Student: This site sets a mixed problem. The target shows a greasy patch around Phe157, Leu158 and Ala160, a strand (Ile172 to Pro176) whose backbone can still pair, and acidic residues (Glu57, Asp64, Glu131) mingled with lysines. A binder has to satisfy all three at once. The target is the chloroplast ATP synthase delta chain from a green alga, possibly just one domain of it, and the binder is a nanobody, numbered straight along its chain.

Target sequence: MLAAKSIAGPRAFKASAVRAAPKAGRRTVVVMARKNEVSESYAKALVELADEKGKLEAVHADVDAVAGLMKENAKLSALIMNPVVESDKKRAVLAKIAKEAGFQQYTINWLNLLVEKDRLSLVPEICECFEDLYCQMTDTQVATLRSAVKLEQEQQFLIAKKLQELTGSKNIKLKPVIDSSLIAGFVVEYGSSQIDLSVRGQIERVADQLTKEMTAKLS
Starting nanobody: QVQLVESGGGLVQAGGSLRLSCAASESIFSRSIMGWFRQAPGPEREFVATINLRDGSTYYRNSVKGRFTISRDNAKNTVYLQMNNMKPEDTAVYYCAAAEYSSGTSGYTEFYWGQGTQVTVSS

How far can we trust the verdicts?

Tutor: As forecasts only. Every call on binding here comes from a computed estimate of the interface, and the structures are modelled too; nothing was measured. In the starting model, the nanobody's third loop does most of the work, with framework residues such as Phe37 and Trp113 beside the greasy patch.

Student: Take A99V/F111T. Ala99 touches the target's Phe157. Phe111 covers Gln156, Phe157, Ala160 and Leu174, and its backbone pairs with Ile172. What happens?

Tutor: This variant is expected to hurt badly, so the starting design remains the current lead. The model finds no placement it trusts, so there are no new contacts to read. Threonine is smaller and more polar than phenylalanine, which probably suits a greasy patch less, but the two mutations can't be separated.

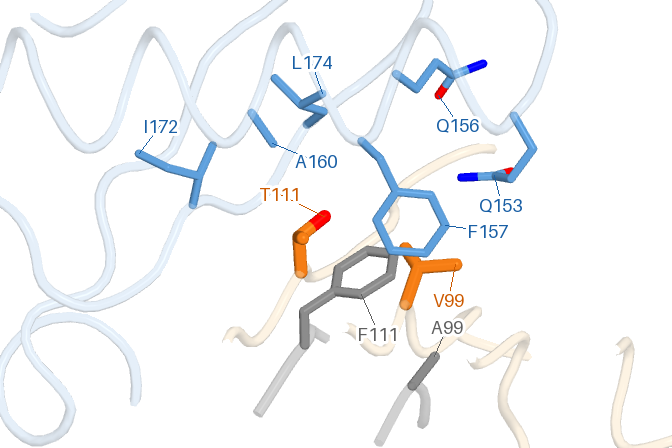
Close-up of A99V/F111T, with old side chains gray, new ones orange, and the target's Gln153, Gln156, Phe157, Ala160, Ile172 and Leu174 blue. Each close-up shows one of several predicted models, with close polar atoms joined by dashes; the description keeps to bonds found in a majority of the models.

Student: Next, S103Y/T109V. Ser103 hydrogen-bonds through its backbone to the target's Asp64, and Thr109 pairs backbone to backbone with Leu174.

Tutor: Little change is expected, and the lead stays. Both backbone bonds survive, and Tyr103 adds a touch on the target's Ala65. Since backbone makes the key bonds, the side chains may matter less here.

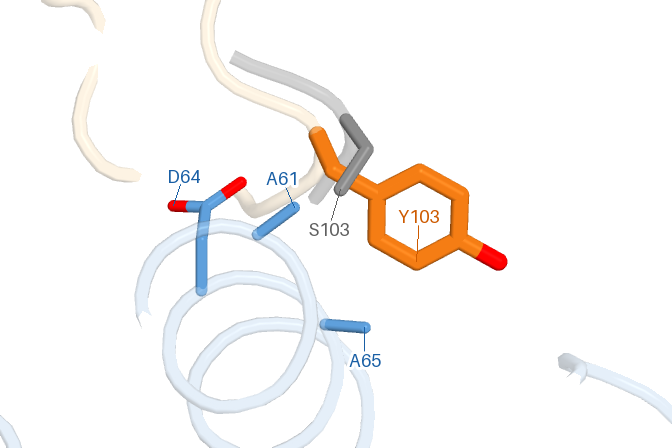
Close-up of S103Y near the target's Ala61, Asp64 and Ala65.

Student: And A99V/Y108I? Ala99 again meets Phe157, while Tyr108 lies along the target's Val142, Lys173, Leu174 and Lys175.

Tutor: Expect serious harm; the lead is unchanged. Again the model settles on no reliable placement. Isoleucine lacks tyrosine's aromatic ring and hydroxyl, a possible loss along this strand, though A99V may share the blame.

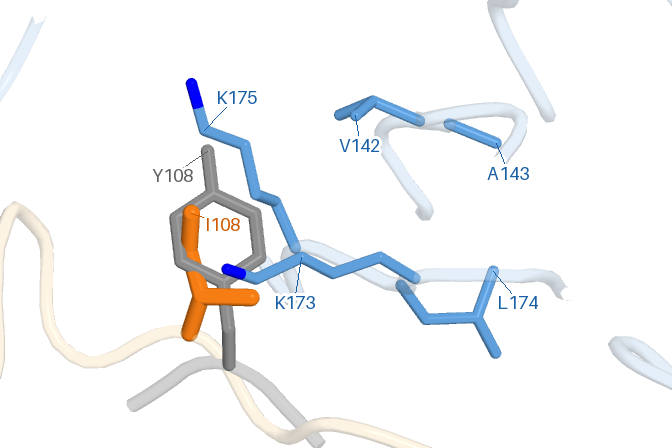
Close-up of Y108I near the target's Val142, Ala143, Lys173, Leu174 and Lys175.

Student: What about F111V/Y112N? Phe111 has the contacts you described, and Tyr112 only grazes the target's Asn171.

Tutor: That pair, too, is expected to hurt a great deal, and the lead holds. Val111 keeps Phe157, Ala160 and the backbone pairing with Ile172, but loses Gln156 and Leu174. Asn112 gains a hydrogen bond to Asn171. Valine is probably too small to cover the patch, though the pairing hides each mutation's share.

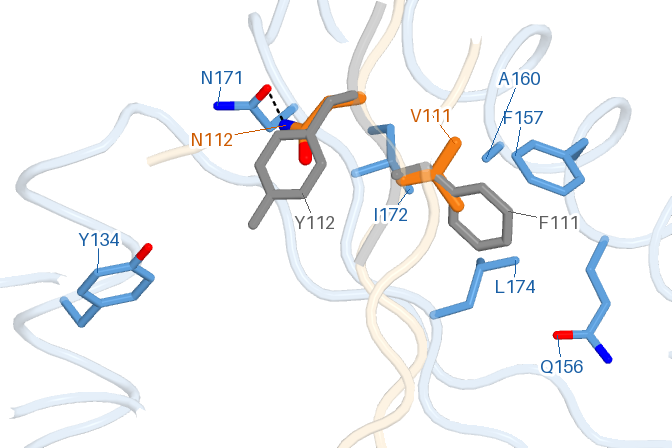
Close-up of F111V/Y112N near the target's Tyr134, Gln156, Phe157, Ala160, Asn171, Ile172 and Leu174.

Student: Then G104E/T109I. Gly104 sits lightly by the target's Asp64 and Gly68; Thr109 has its backbone pairing with Leu174.

Tutor: Neither help nor harm is expected, so the lead stays put. Ile109 keeps the pairing and reaches Pro176, while Glu104 finds no lasting partner. Elsewhere the binder's Glu110 loses Lys173. Small gains and losses may simply cancel.

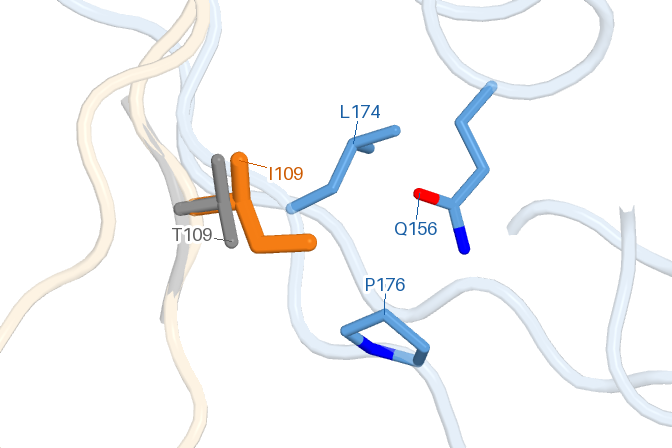
Close-up of T109I near the target's Gln156, Leu174 and Pro176.

Student: Now a single mutation, E100R. Glu100 has no steady contact with the target.

Tutor: This one is expected to help, and E100R becomes the current lead. Arg100 comes only loosely near the target's Glu57, His60 and Tyr134. Swapping a negative charge for a positive one near Glu57 is a plausible reason, though such thin contacts make it tentative.

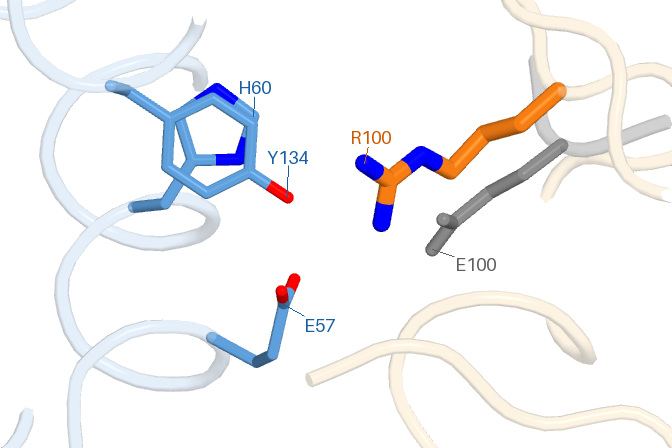
Close-up of E100R near the target's Glu57, His60 and Tyr134.

Student: On that lead, try A97T/F111L. Ala97 touches Phe157, and Phe111 still covers the patch and pairs with Ile172.

Tutor: A large loss is expected, and E100R stays in front. The model gives no placement worth reading. Leucine is greasy but not aromatic, so greasiness alone may not be enough at 111; A97T clouds that reading.

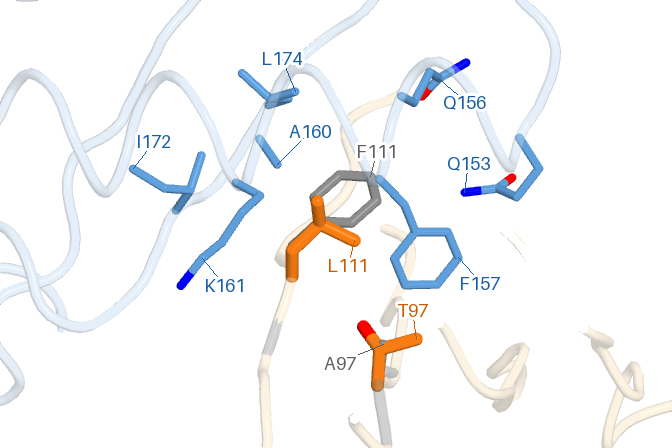
Close-up of A97T/F111L, the variant laid onto the earlier design's pose, near the target's Gln153, Gln156, Phe157, Ala160, Lys161, Ile172 and Leu174.

Student: Y112R, alone? Tyr112 rests against the target's Asn171.

Tutor: It is expected to leave binding about where it was, so the lead doesn't move. Yet Arg112 gains a salt bridge with Glu57 and hydrogen bonds to Tyr134 and Asn171. The contacts don't explain why so much brings no predicted benefit.

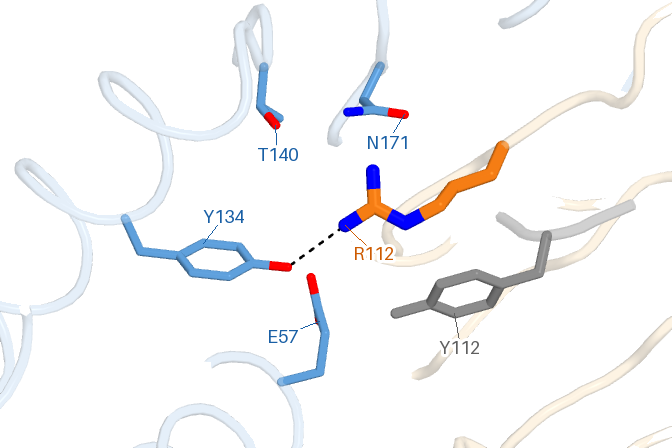
Close-up of Y112R near the target's Glu57, Tyr134, Thr140 and Asn171.

Student: A97W, also alone, puts a large aromatic where Ala97 touches Phe157.

Tutor: It is expected to hurt severely; the lead remains. Trp97 does touch Phe157 and Glu154, but the binder's Ile33 loses Gln153 and its Phe37 loses Leu158. The likeliest reading is size: the bulk seems to disturb its neighbours.

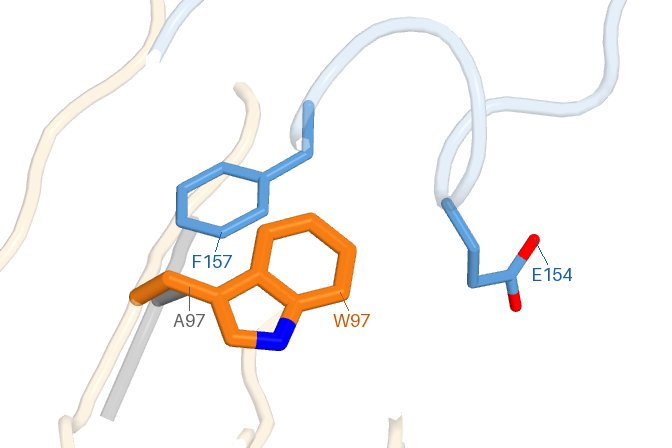
Close-up of A97W near the target's Glu154 and Phe157.

Student: Consider G104R/Y108T. In this lead, Gly104's backbone hydrogen-bonds to the target's Asp64 and Lys71, and Tyr108 spans Val142 and Lys173 to Lys175.

Tutor: The pair is expected to do heavy damage, and the lead is kept. Arg104 only hovers near Gly68 and Glu72, without those backbone bonds. Thr108 keeps the strand residues but loses Val142, and Ser103's bond to Asp64 goes as well. Threonine's smaller side chain probably covers less, but the blame can't be divided.

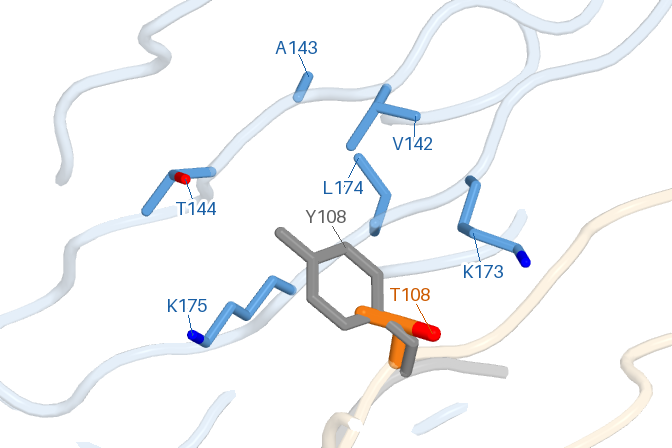
Close-up of Y108T near the target's Val142, Ala143, Thr144, Lys173, Leu174 and Lys175.

Student: How about T109W/F111Y? Thr109 pairs with Leu174 through its backbone, and Phe111 has its usual patch contacts and pairing with Ile172.

Tutor: Together they are expected to help, so the current lead now carries E100R/T109W/F111Y. Trp109 keeps its pairing and reaches the target's Pro176. Tyr111 keeps everything Phe111 had and adds hydrogen bonds to Gln153 and Gln156. An aromatic ring with a polar hydroxyl plausibly suits a greasy patch edged by glutamines, though neither mutation was tested alone.

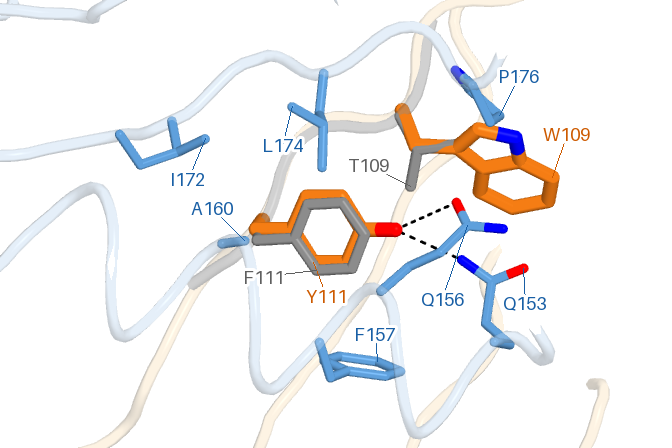
Close-up of T109W/F111Y near the target's Gln153, Gln156, Phe157, Ala160, Ile172, Leu174 and Pro176.

Student: From there, G107Y/E110L. Gly107 lies lightly by the target's Leu174 to Pro176. Glu110 touches Lys173 but sits near the like-charged Asp64 and Glu131.

Tutor: This is expected to hurt, plainly but not drastically, and the lead stands. Tyr107 gains a hydrogen bond to Glu72, and Leu110 still touches Lys173. Against that, the binder's Ser103 loses its bonds to Asp64 and Thr105 its bond to Lys173. Those lost polar contacts may outweigh the gains.

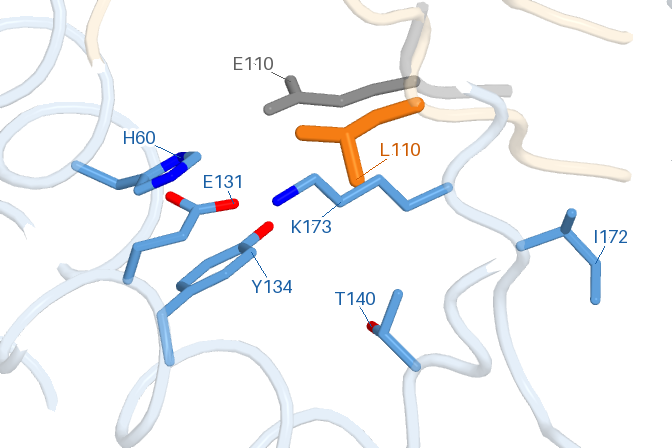
Close-up of E110L near the target's His60, Glu131, Tyr134, Thr140, Ile172 and Lys173.

Student: A99Y/S102T? Ala99 meets Phe157, and Ser102 hydrogen-bonds to the target's Asp64.

Tutor: Much weaker binding is predicted: the variant is expected to hurt badly, and the lead is retained. Tyr99 touches Gln153 and Phe157, while Thr102 touches Asp64 without the hydrogen bond. Tyrosine's bulk may be the trouble, but S102T changes too.

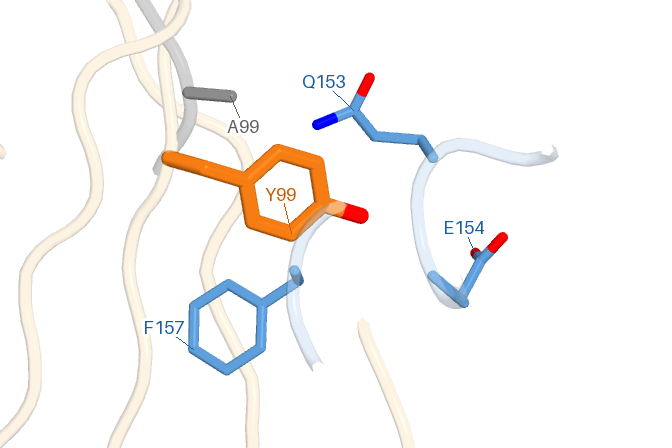
Close-up of A99Y near the target's Gln153, Glu154 and Phe157.

Student: Y111R by itself, then. Tyr111 covers the patch, bonds to both glutamines and pairs with Ile172.

Tutor: Severe harm is expected, with no change of lead. Arg111 loses all of that and merely skims Asn171. A charged side chain is probably a poor replacement for an aromatic one on a greasy patch, and here the mutation stands alone.

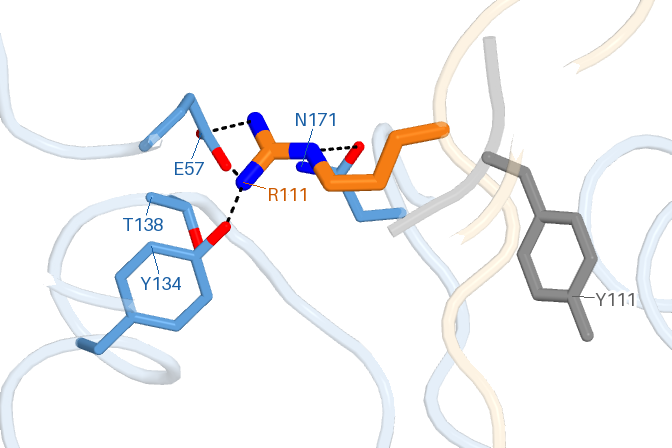
Close-up of Y111R, the old binder laid onto the new pose, near the target's Glu57, Tyr134, Thr138 and Asn171.

Student: And G107W/Y111N, with Gly107 lightly by the strand and Tyr111 as before?

Tutor: Also expected to hurt badly; the lead survives. Trp107 finds only slight contact with Lys71 and Lys175. Asn111 keeps Ala160 and the pairing with Ile172, but loses Phe157 and both glutamines. Asparagine is polar yet small and not aromatic, a likely weakness, though G107W may contribute.

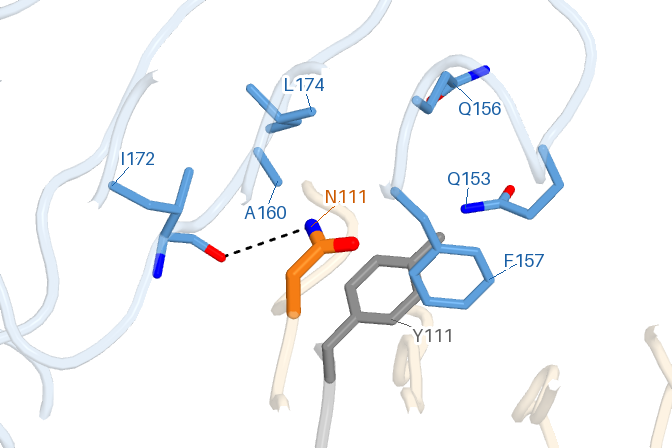
Close-up of Y111N near the target's Gln153, Gln156, Phe157, Ala160, Ile172 and Leu174.

Student: G104S/E110T next. Gly104's backbone bonds to Asp64 and Lys71; Glu110 touches Lys173 near the acidic Asp64 and Glu131.

Tutor: The pair is expected to help, and both mutations join the lead. Ser104 keeps the backbone bonds, adds another hydrogen bond to Asp64 and touches Cys127 and Glu131. Thr110 makes only slight contact. Removing a negative charge beside acids is a plausible benefit, but the credit is shared.

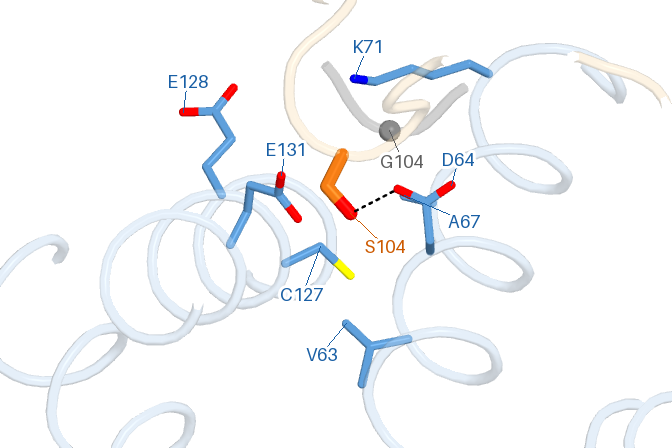
Close-up of G104S near the target's Val63, Asp64, Ala67, Lys71, Cys127, Glu128 and Glu131.

Student: What of Y59N, where Tyr59 has no steady contact?

Tutor: No real change is expected, and the lead stays as it is. Asn59 gains a hydrogen bond to the target's Glu154, as does the binder's Thr50, but Phe37 loses its contact there. These may offset each other.

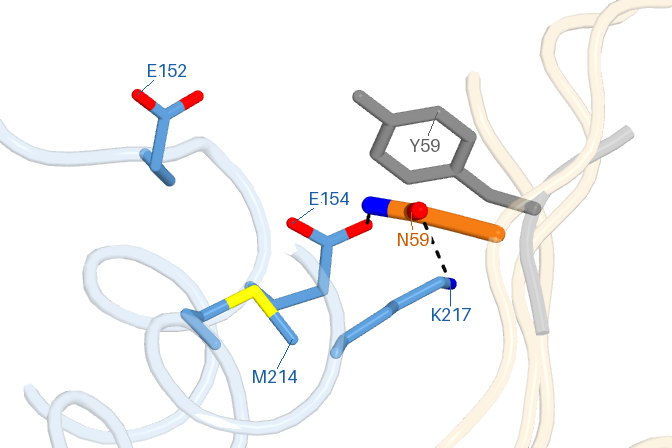
Close-up of Y59N near the target's Glu152, Glu154, Met214 and Lys217.

Student: So which design finishes best?

Tutor: The one carrying E100R/G104S/T109W/E110T/F111Y, predicted to be far better than the start.

Final nanobody: QVQLVESGGGLVQAGGSLRLSCAASESIFSRSIMGWFRQAPGPEREFVATINLRDGSTYYRNSVKGRFTISRDNAKNTVYLQMNNMKPEDTAVYYCAAARYSSSTSGYWTYYWGQGTQVTVSS

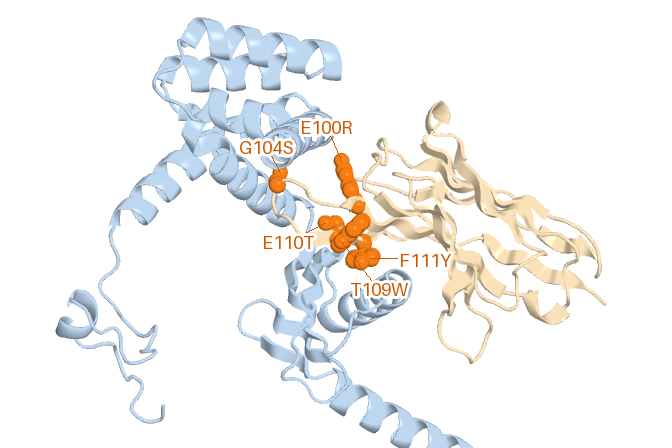
The whole final complex, with the target pale blue, the binder pale orange, and side chains that differ from the start as orange spheres.

Student: What does this target want from a binder, then?

Tutor: The predictions favor a large aromatic at 111, over Phe157 and Ala160. Tyrosine looks best, though it arrived with T109W; arginine fails alone, and threonine, valine, leucine and asparagine fail in pairs. Backbone pairing with Ile172 isn't enough, since the valine and asparagine variants keep it.

Near Phe157, keep alanine at 97 and 99. Tryptophan at 97 fails alone; the evidence at 99 comes only from pairs. Tyr108 seems worth keeping along the strand, with the same doubt. Position 109 is tolerant: its backbone pairs with Leu174 whether it is threonine, valine, isoleucine or tryptophan.

Facing the acids, arginine suits 100, the clearest single gain. A small serine at 104 and an uncharged threonine at 110 look good together, but leucine at 110 came in a losing pair, so losing the charge may not suffice. Leave Gly107 alone, since both bulky replacements sat in losing pairs. And don't just count contacts: Y112R gains several for no predicted benefit.